# Recognizing a PilT domain protein with a nanobody

A surface of helix, strand and loop, with hydrocarbon side chains scattered among amides, hydroxyls and carboxylates, poses a mixed chemical problem. A binder must cover the nonpolar patches while replacing the hydrogen bonds that polar groups give up when they leave water. Here that surface belonged to a PilT protein domain-containing protein from candidate division WS6 bacterium 34_10, and the binder was a nanobody.

Target sequence: MNTVYLDTNIFMNILTDRNLKSISIDEIKPFLETSSVYMSTLSVHIAYYVLKIKPNSDIDRKVRDFLSLINLVDLDASIINKALKSYITDFEDTLQYYSAISEQCEYILTRDIKDFEKLKRNIPSEIEIAMDLKTIN

Starting nanobody: DVQLQASGGGSVQAGGSLRLSCVASQNIYIFNNMGWYRQVPGSQRERVALIKNDGTKYAGSVEGRFTISRDNAKNSIYLQMNNLKPEDSAVYYCRADLPIAYWGQGTQVTVSS

Structure prediction before any mutation:
């Protein structure tokens, strides 16, 4: 069993079904049965704000269903403070990176592999950056 | 509204065994995963063991010595700790996720040389 942090962008693509090159809900659901998948509470805020999600809409139900299958990492003051003290320009990805560290995840699943590899060079950890589910199995 | 009650800590000699129990206030089949964490003063809580469906995961330092298990009928998870070492001394916490983390209050384990 693996521990995996899910990048906000993959979550957003799952919700909107608009990027055929990204991981779909049908691909990730079987993976969720055998792996512990984590996502920041920040990602939930971003989804509701960016997509203007209303209570009882179809996408609201999709979010609620997806959340029942994953684990949330609190975005707390400690994670914020670490990101602020880093002075790294990509603040949102830095928050995610520190969130994956705080939860002791083995992998970050992302399409933005270069961005997270750059973060890993600046903030060393044992976390592996993976672009697809096959890399984690 | 989810409450977790951890118990079974205590003092043992090195090489000894303990069994921790964690009882949930709700049916545990609803949680995405459950686990045991431990903390020594001044350090971050470290993950010791996870259980999800039939799958388990252990920290490298406890693999082969510790076993996580669950009993849905008793709304409980357990940690069987064998061949205990002084470095296993910590406060042990149980955790459940749905989707937020719920924590038990912890139980102290002390292993003497």
């Amino acid at each position: 069993m693996n521990t995996v942090y899910l990048d906000t962008n993959i979550f957003m693509n799952i919700l909107t079904d608009r990027n055929l090159k990204s991981i779909s809900i049908d691909e990730i659901k079987p993976f969720l049965e055998t792996s512990s998948v984590y996502m920041s509470t920040l990602s939930v805020h971003i989804a509701y704000y960016v997509l203007k999600i209303k209570p009882n809409s179809d996408i609201d139900r999709k979010v609620r269903d997806f959340l029942s299958l994953i684990n949330l990492v609190d975005l707390d003051a400690s994670i914020i403070n670490k990101a602020l003290k880093s002075y790294i320009t990509d603040f949102e990805d830095t928050l995610q990176y520190y969130s994956a560290i705080s939860e002791q995840c083995e992998y970050i699943l992302t399409r933005d592999i270069k961005d997270f590899e750059k973060l890993k060079r600046n903030i060393p950890s044992e976390i592996e950056i993976a672009m697809d589910l096959k890399t984690i199995n | 509204d989810v409450q977790l009650q951890a118990s079974g800590g205590g003092s043992v000699q090195a090489g000894g065994s303990l069994r921790l129990s964690c009882v949930a206030s709700q049916n545990i089949y609803i949680f995405n995963n459950m686990g045991w964490y431990r903390q020594v003063p001044g350090s971050q809580r470290e993950r010791v063991a996870l259980i999800k469906n039939d799958g388990t995961k252990y920290a490298g330092s406890v693999e082969g010595r510790f076993t996580i298990s669950r009993d849905n009928a008793k709304n409980s998870i357990y940690l069987q700790m064998n061949n205990l070492k002084p470095e296993d001394s910590a406060v042990y916490y149980c955790r459940a996720d749905l989707p937020i983390a719920y924590w038990g209050q912890g139980t102290q384990v002390t292993v003497s040389s």

All structures and binding outcomes described here were computed, and none was measured. Each step made one change to the working design, the best nanobody up to that point. Numbering runs sequentially along each chain and follows no antibody scheme.

## 1. P99F

Binder Pro99, in the CDR3 loop, lay against target Leu67, Ile70 and Leu72 and shared a main-chain hydrogen bond with Leu72. After P99F, the model predicted a large loss in affinity. No reliable bound arrangement emerged, so any explanation is tentative, but phenylalanine lacks both proline's compactness and its restraint on the backbone.

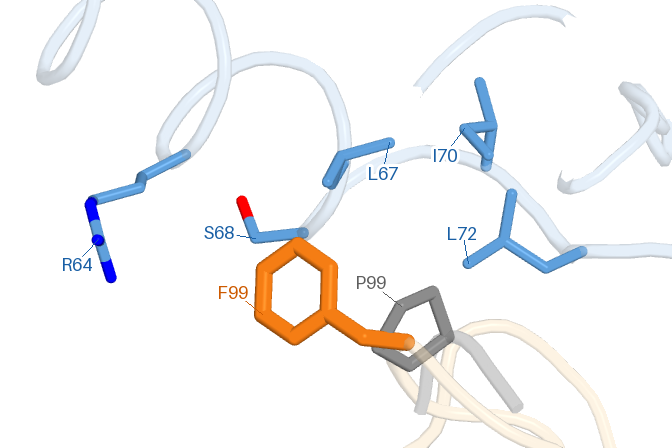
P99F overlaid on the earlier pose, with the old side chain gray, the new one orange, and target residues including Leu67, Ile70 and Leu72 blue. These views use one predicted model apiece and draw its polar contacts as dashes; the discussion ignores those that don't recur across predictions.

## 2. P99G

This change removed the same proline ring from its place against target Leu67, Ile70 and Leu72. Predicted affinity was severely compromised. The complex could not be modelled with confidence; glycine probably surrendered nonpolar contact and loosened the loop.

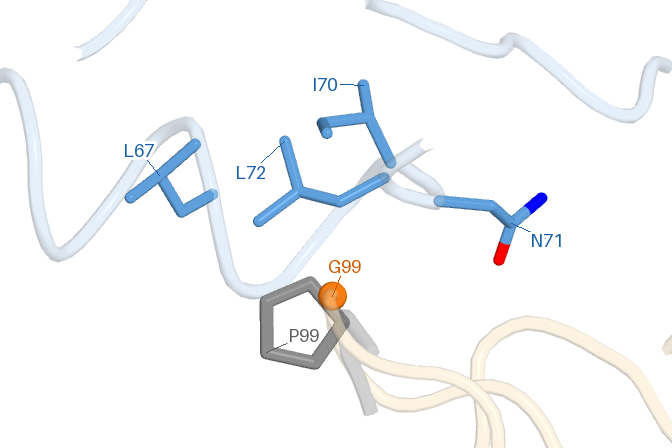
P99G overlaid on the earlier pose, beside target Leu67, Ile70, Asn71 and Leu72.

## 3. L50Y

Binder Leu50, in CDR2, rested on target Met1. The computed effect of L50Y on binding was strongly detrimental. The variant found no convincing placement, perhaps because a rigid aromatic ring could not fit where leucine had.

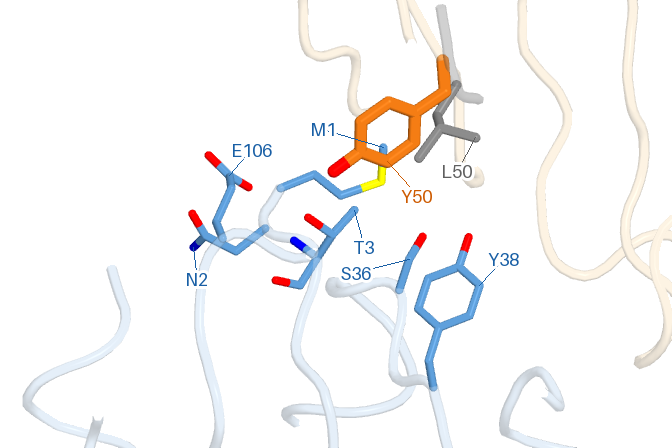
L50Y near target Met1, Thr3, Ser36 and Tyr38.

## 4. D97H

Binder Asp97, in CDR3, lay against target Asn71. The prediction for D97H was favorable, and the change entered the working design. His97 kept that contact, while binder Asn33 shifted its hydrogen bonding from target Asn71 to Ser36 and Tyr38. Histidine may have offered the target's amide a broader face, and it also removed a negative charge near target Glu103.

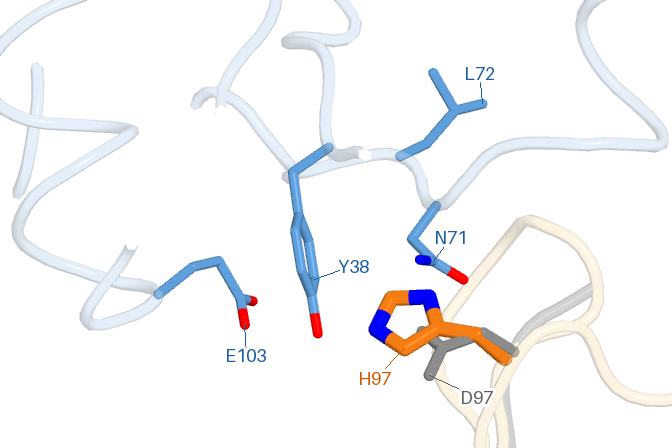
D97H with target Tyr38, Asn71, Leu72 and Glu103.

## 5. N33T

Binder Asn33, in CDR1, now hydrogen-bonded to target Ser36 and Tyr38. Compared with the working design, the nanobody carrying N33T showed a predicted gain in affinity, and the change was kept. Thr33 both hydrogen-bonded to and leaned on target Asn71, and binder Lys52 gained a bond to the backbone of target Leu69. Threonine's compact pairing of hydroxyl and methyl groups plausibly suited this spot.

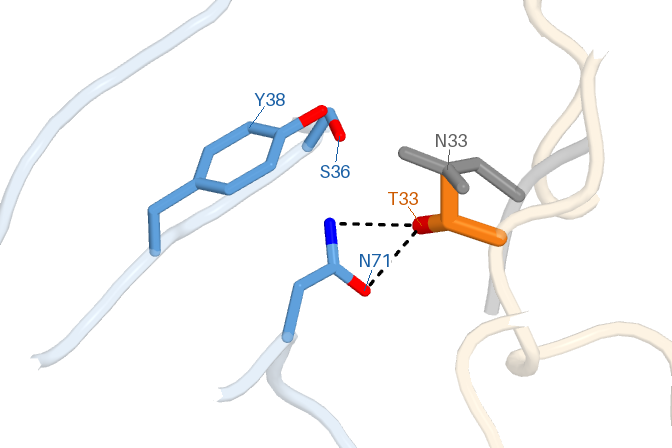
N33T with target Ser36, Tyr38 and Asn71.

## 6. K52W

Binder Lys52, in CDR2, hydrogen-bonded to the target backbone at Leu32, Ser35 and Leu69. After K52W, modelled affinity fell sharply. Tryptophan spread over target Met1, Thr34, Ser35 and Ser36 and bonded to the Thr34 backbone. That coverage apparently could not replace an ammonium group able to serve several carbonyls at once.

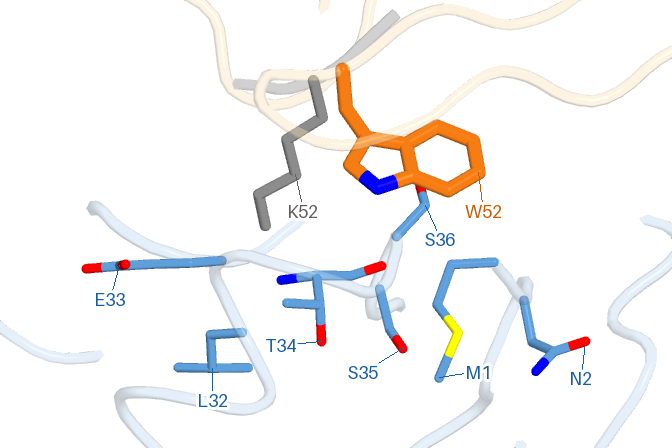
K52W beside target Met1 and Leu32 through Ser36.

## 7. K52N

Here a short amide replaced the lysine that bridged those target backbone groups. Predicted affinity was compromised. Asn52 merely touched target Met1, and neighboring binder Asn53 lost its bond to the backbone of target Glu33. Asparagine can donate hydrogen bonds, but it probably lacked the necessary reach and charge.

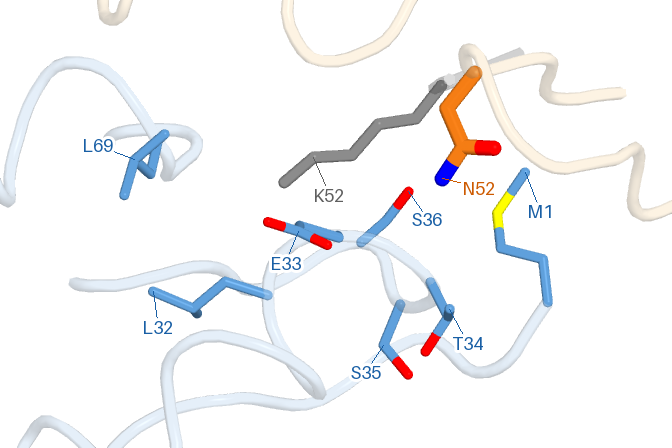
K52N with target Met1, Leu32, Ser35 and Leu69.

## 8. T33Y

Binder Thr33 held target Asn71 through a hydrogen bond and close packing. The modelled effect of T33Y on binding was highly detrimental. No dependable complex resulted; tyrosine retains a hydroxyl, but on a ring that was likely too large for this position.

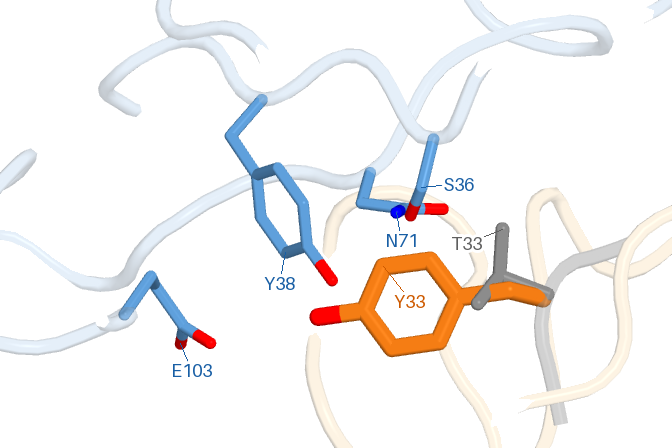
T33Y overlaid on the earlier pose, near target Ser36, Tyr38, Asn71 and Glu103.

## 9. T33F

Phenylalanine next replaced the same threonine, offering target Asn71 a ring with no hydroxyl. The pairing was predicted to be very unfavorable. The binding geometry was again uncertain, and the two aromatic variants together suggested that bulk was the difficulty.

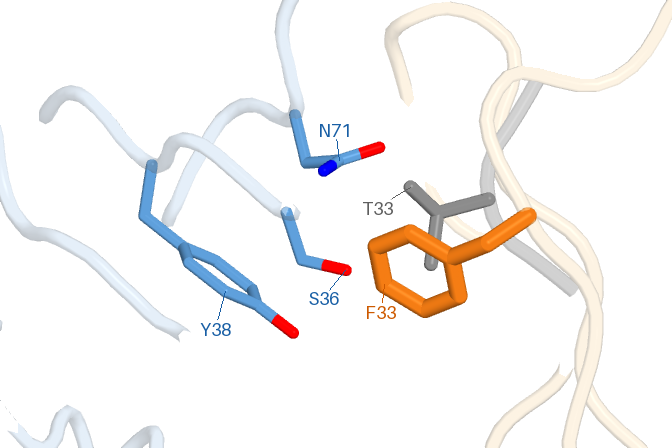
T33F with target Ser36, Tyr38 and Asn71.

## 10. I100M

Binder Ile100, in CDR3, sat against target Leu72. Relative to the working design, the I100M variant showed a large loss of predicted affinity. Methionine only grazed target Thr41, Leu72 and Asp74. Its flexible, unbranched chain presumably made a poorer partner for leucine than the stiffer isoleucine had.

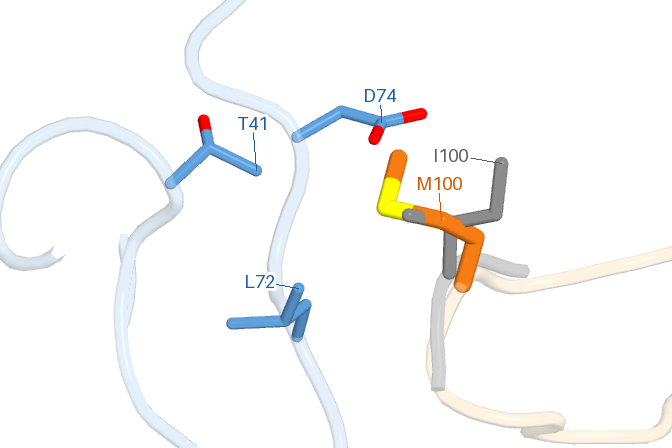
I100M with target Thr41, Leu72 and Asp74.

## 11. L50F

This step returned to binder Leu50 and its contact with target Met1. After L50F, computed affinity dropped steeply. Phe50 reached target Met1 and Thr3, but binder Lys57 lost its packing against Thr3, as did binder Thr33 against target Asn71. As with tyrosine, the ring may have crowded its surroundings.

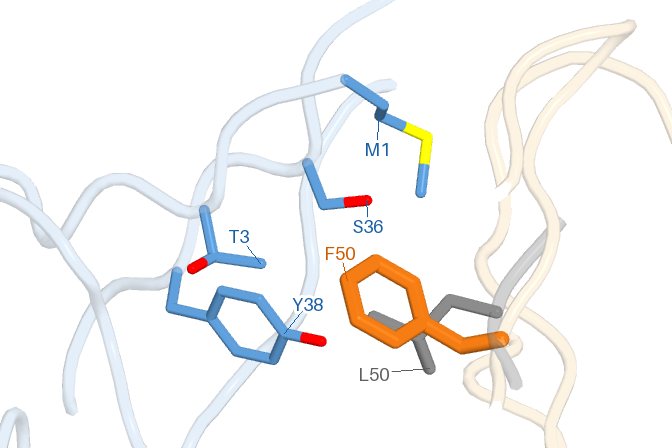
L50F with target Met1, Thr3, Ser36 and Tyr38.

## 12. I51Y

Binder Ile51, in CDR2, only brushed target Met1. With I51Y, predicted affinity was badly compromised. The model settled on no trustworthy complex, and so faint an original contact does not explain the loss. Isoleucine may instead have supported the nanobody's own loop.

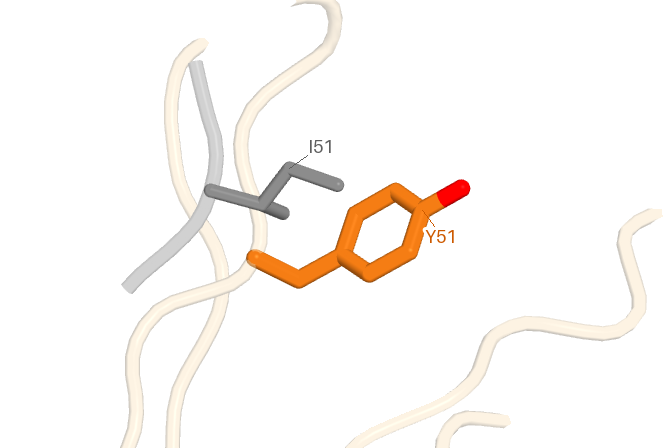
I51Y, with no target residue near enough to be drawn.

## 13. P99I

Binder Pro99 still touched target Leu67 and Leu72 and retained its main-chain bond to the latter. The predicted effect of P99I was strongly detrimental. No well-defined complex emerged. Since aromatic, minimal and branched replacements all fared poorly, proline's backbone geometry probably mattered beyond its nonpolar character.

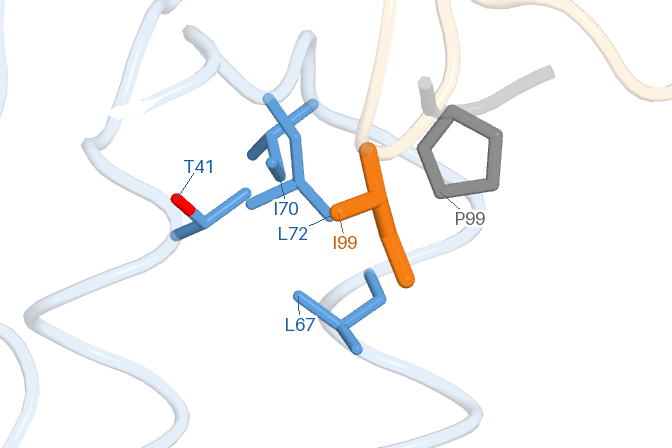
P99I overlaid on the earlier pose, beside target Thr41, Leu67, Ile70 and Leu72.

## 14. H97N

Binder His97 lay against target Asn71. The prediction for H97N was unfavorable. Asn97 preserved the contact, but binder Thr33 lost its packing on Asn71, and binder Lys52 lost its bond to target Leu69. Removing aspartate's charge therefore seemed insufficient to match histidine, whose ring may have helped seat the interface.

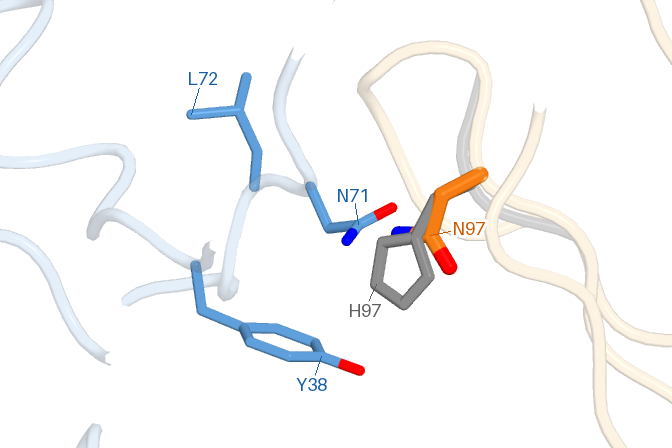
H97N with target Tyr38, Asn71 and Leu72.

## 15. G55Y

Binder Gly55, in CDR2, made only glancing contact with target Met1. Compared with the working design, the nanobody carrying G55Y gained predicted affinity, and the change was carried forward. Tyr55 rested on target Met1 and Thr34, probably filling space that glycine had left open. Binder Asn32 also regained bonds to the target backbone at Ser68 and Ile70, although binder Arg47 lost one to target Glu103.

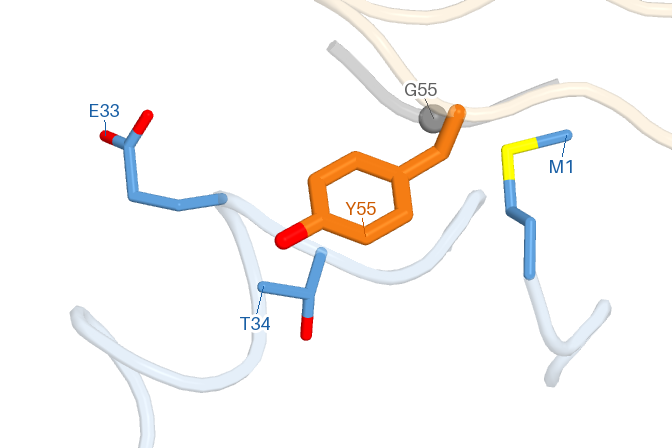
G55Y with target Met1, Glu33 and Thr34.

## 16. Y58E

Binder Tyr58, in CDR2, had no persistent contact with the target. After Y58E, predicted affinity was roughly level with that of the working design, which was retained. Glutamate found no lasting partner either, suggesting that this side chain lay outside the interface.

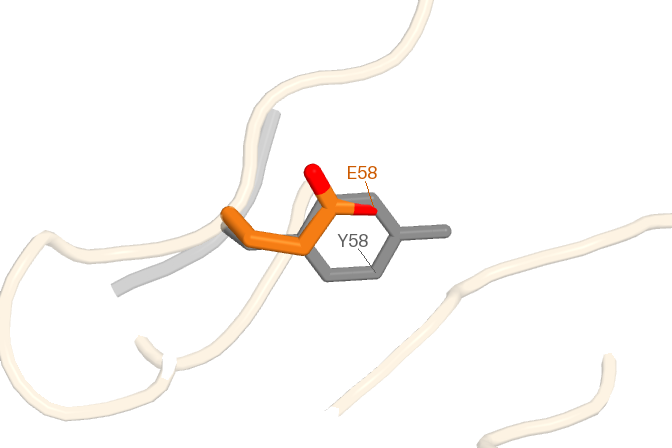
Y58E, with no target residue close enough to appear.

## 17. I30V

Binder Ile30, in CDR1, did not consistently touch the target. Computed affinity for I30V was essentially unaltered, and the change was not adopted. Valine also stayed clear, so the missing methyl group probably had little bearing on recognition.

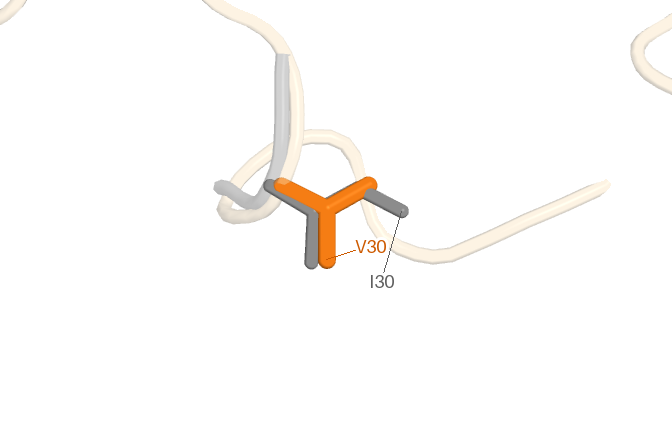
I30V, with no target residue within drawing distance.

## 18. R95L

Binder Arg95, in CDR3, formed a salt bridge with target Glu103. The modelled effect of R95L on binding was severely detrimental. Leucine made no stable target contact, and binder Asn32 lost its hold on target Ser68, Leu69 and Ile70. The loss of the charge pair was the likeliest cause, perhaps compounded by a shift across the interface.

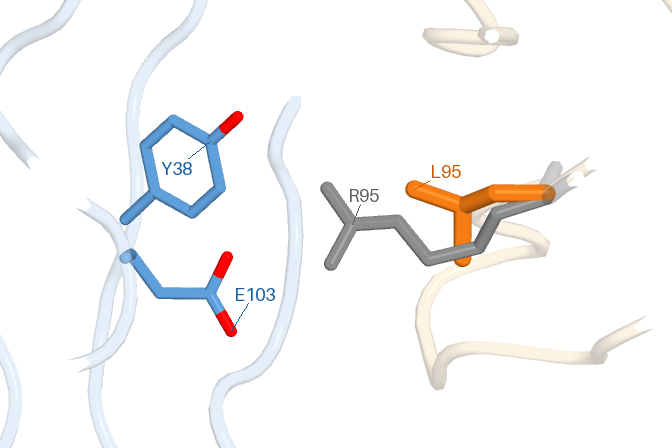
R95L with target Tyr38 and Glu103.

## The resulting design

The best design overall was D97H+N33T+G55Y. It was predicted to bind far better than the starting nanobody, and its interface was modelled with confidence.

Final nanobody: DVQLQASGGGSVQAGGSLRLSCVASQNIYIFNTMGWYRQVPGSQRERVALIKNDYTKYAGSVEGRFTISRDNAKNSIYLQMNNLKPEDSAVYYCRAHLPIAYWGQGTQVTVSS

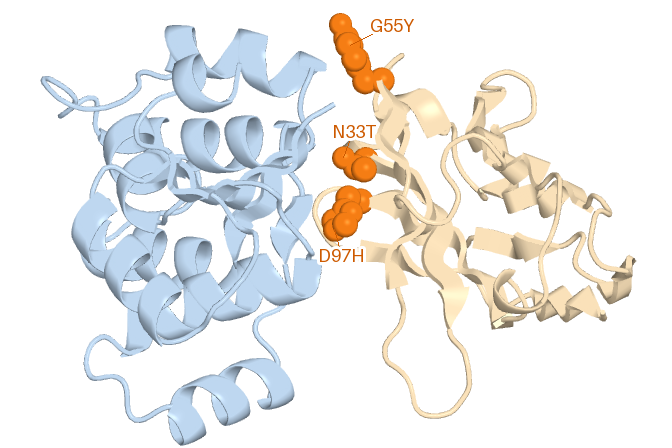
The whole final complex, with the target pale blue, the binder pale orange, and the side chains of D97H+N33T+G55Y as orange spheres.

## What the target asked of a binder

Around target Asn71 and Leu72, the predictions favored a close fit: compact, hydrogen-bonding threonine at binder position 33, histidine at 97, proline at 99 to present the main chain, and branched isoleucine at 100. They also favored long cations, with binder Lys52 addressing the target backbone at Leu32 and Ser35, and binder Arg95 pairing with target Glu103. Target Met1 was best covered by leucine at binder position 50 and tyrosine at 55. Binder Asn32, Tyr37, Arg47, Asn53 and Lys57 supplied further polar contacts, although their importance went untested.

The predictions argued against aromatic rings at binder positions 33, 50, 51, 52 and 99, against added flexibility at 99 and 100, and against giving up the cations at 52 and 95. Positions 30 and 58 tolerated the changes tried without benefit. Tyrosine was favored where glycine had apparently left room, whereas large rings elsewhere lowered predicted affinity even when they touched more of the target.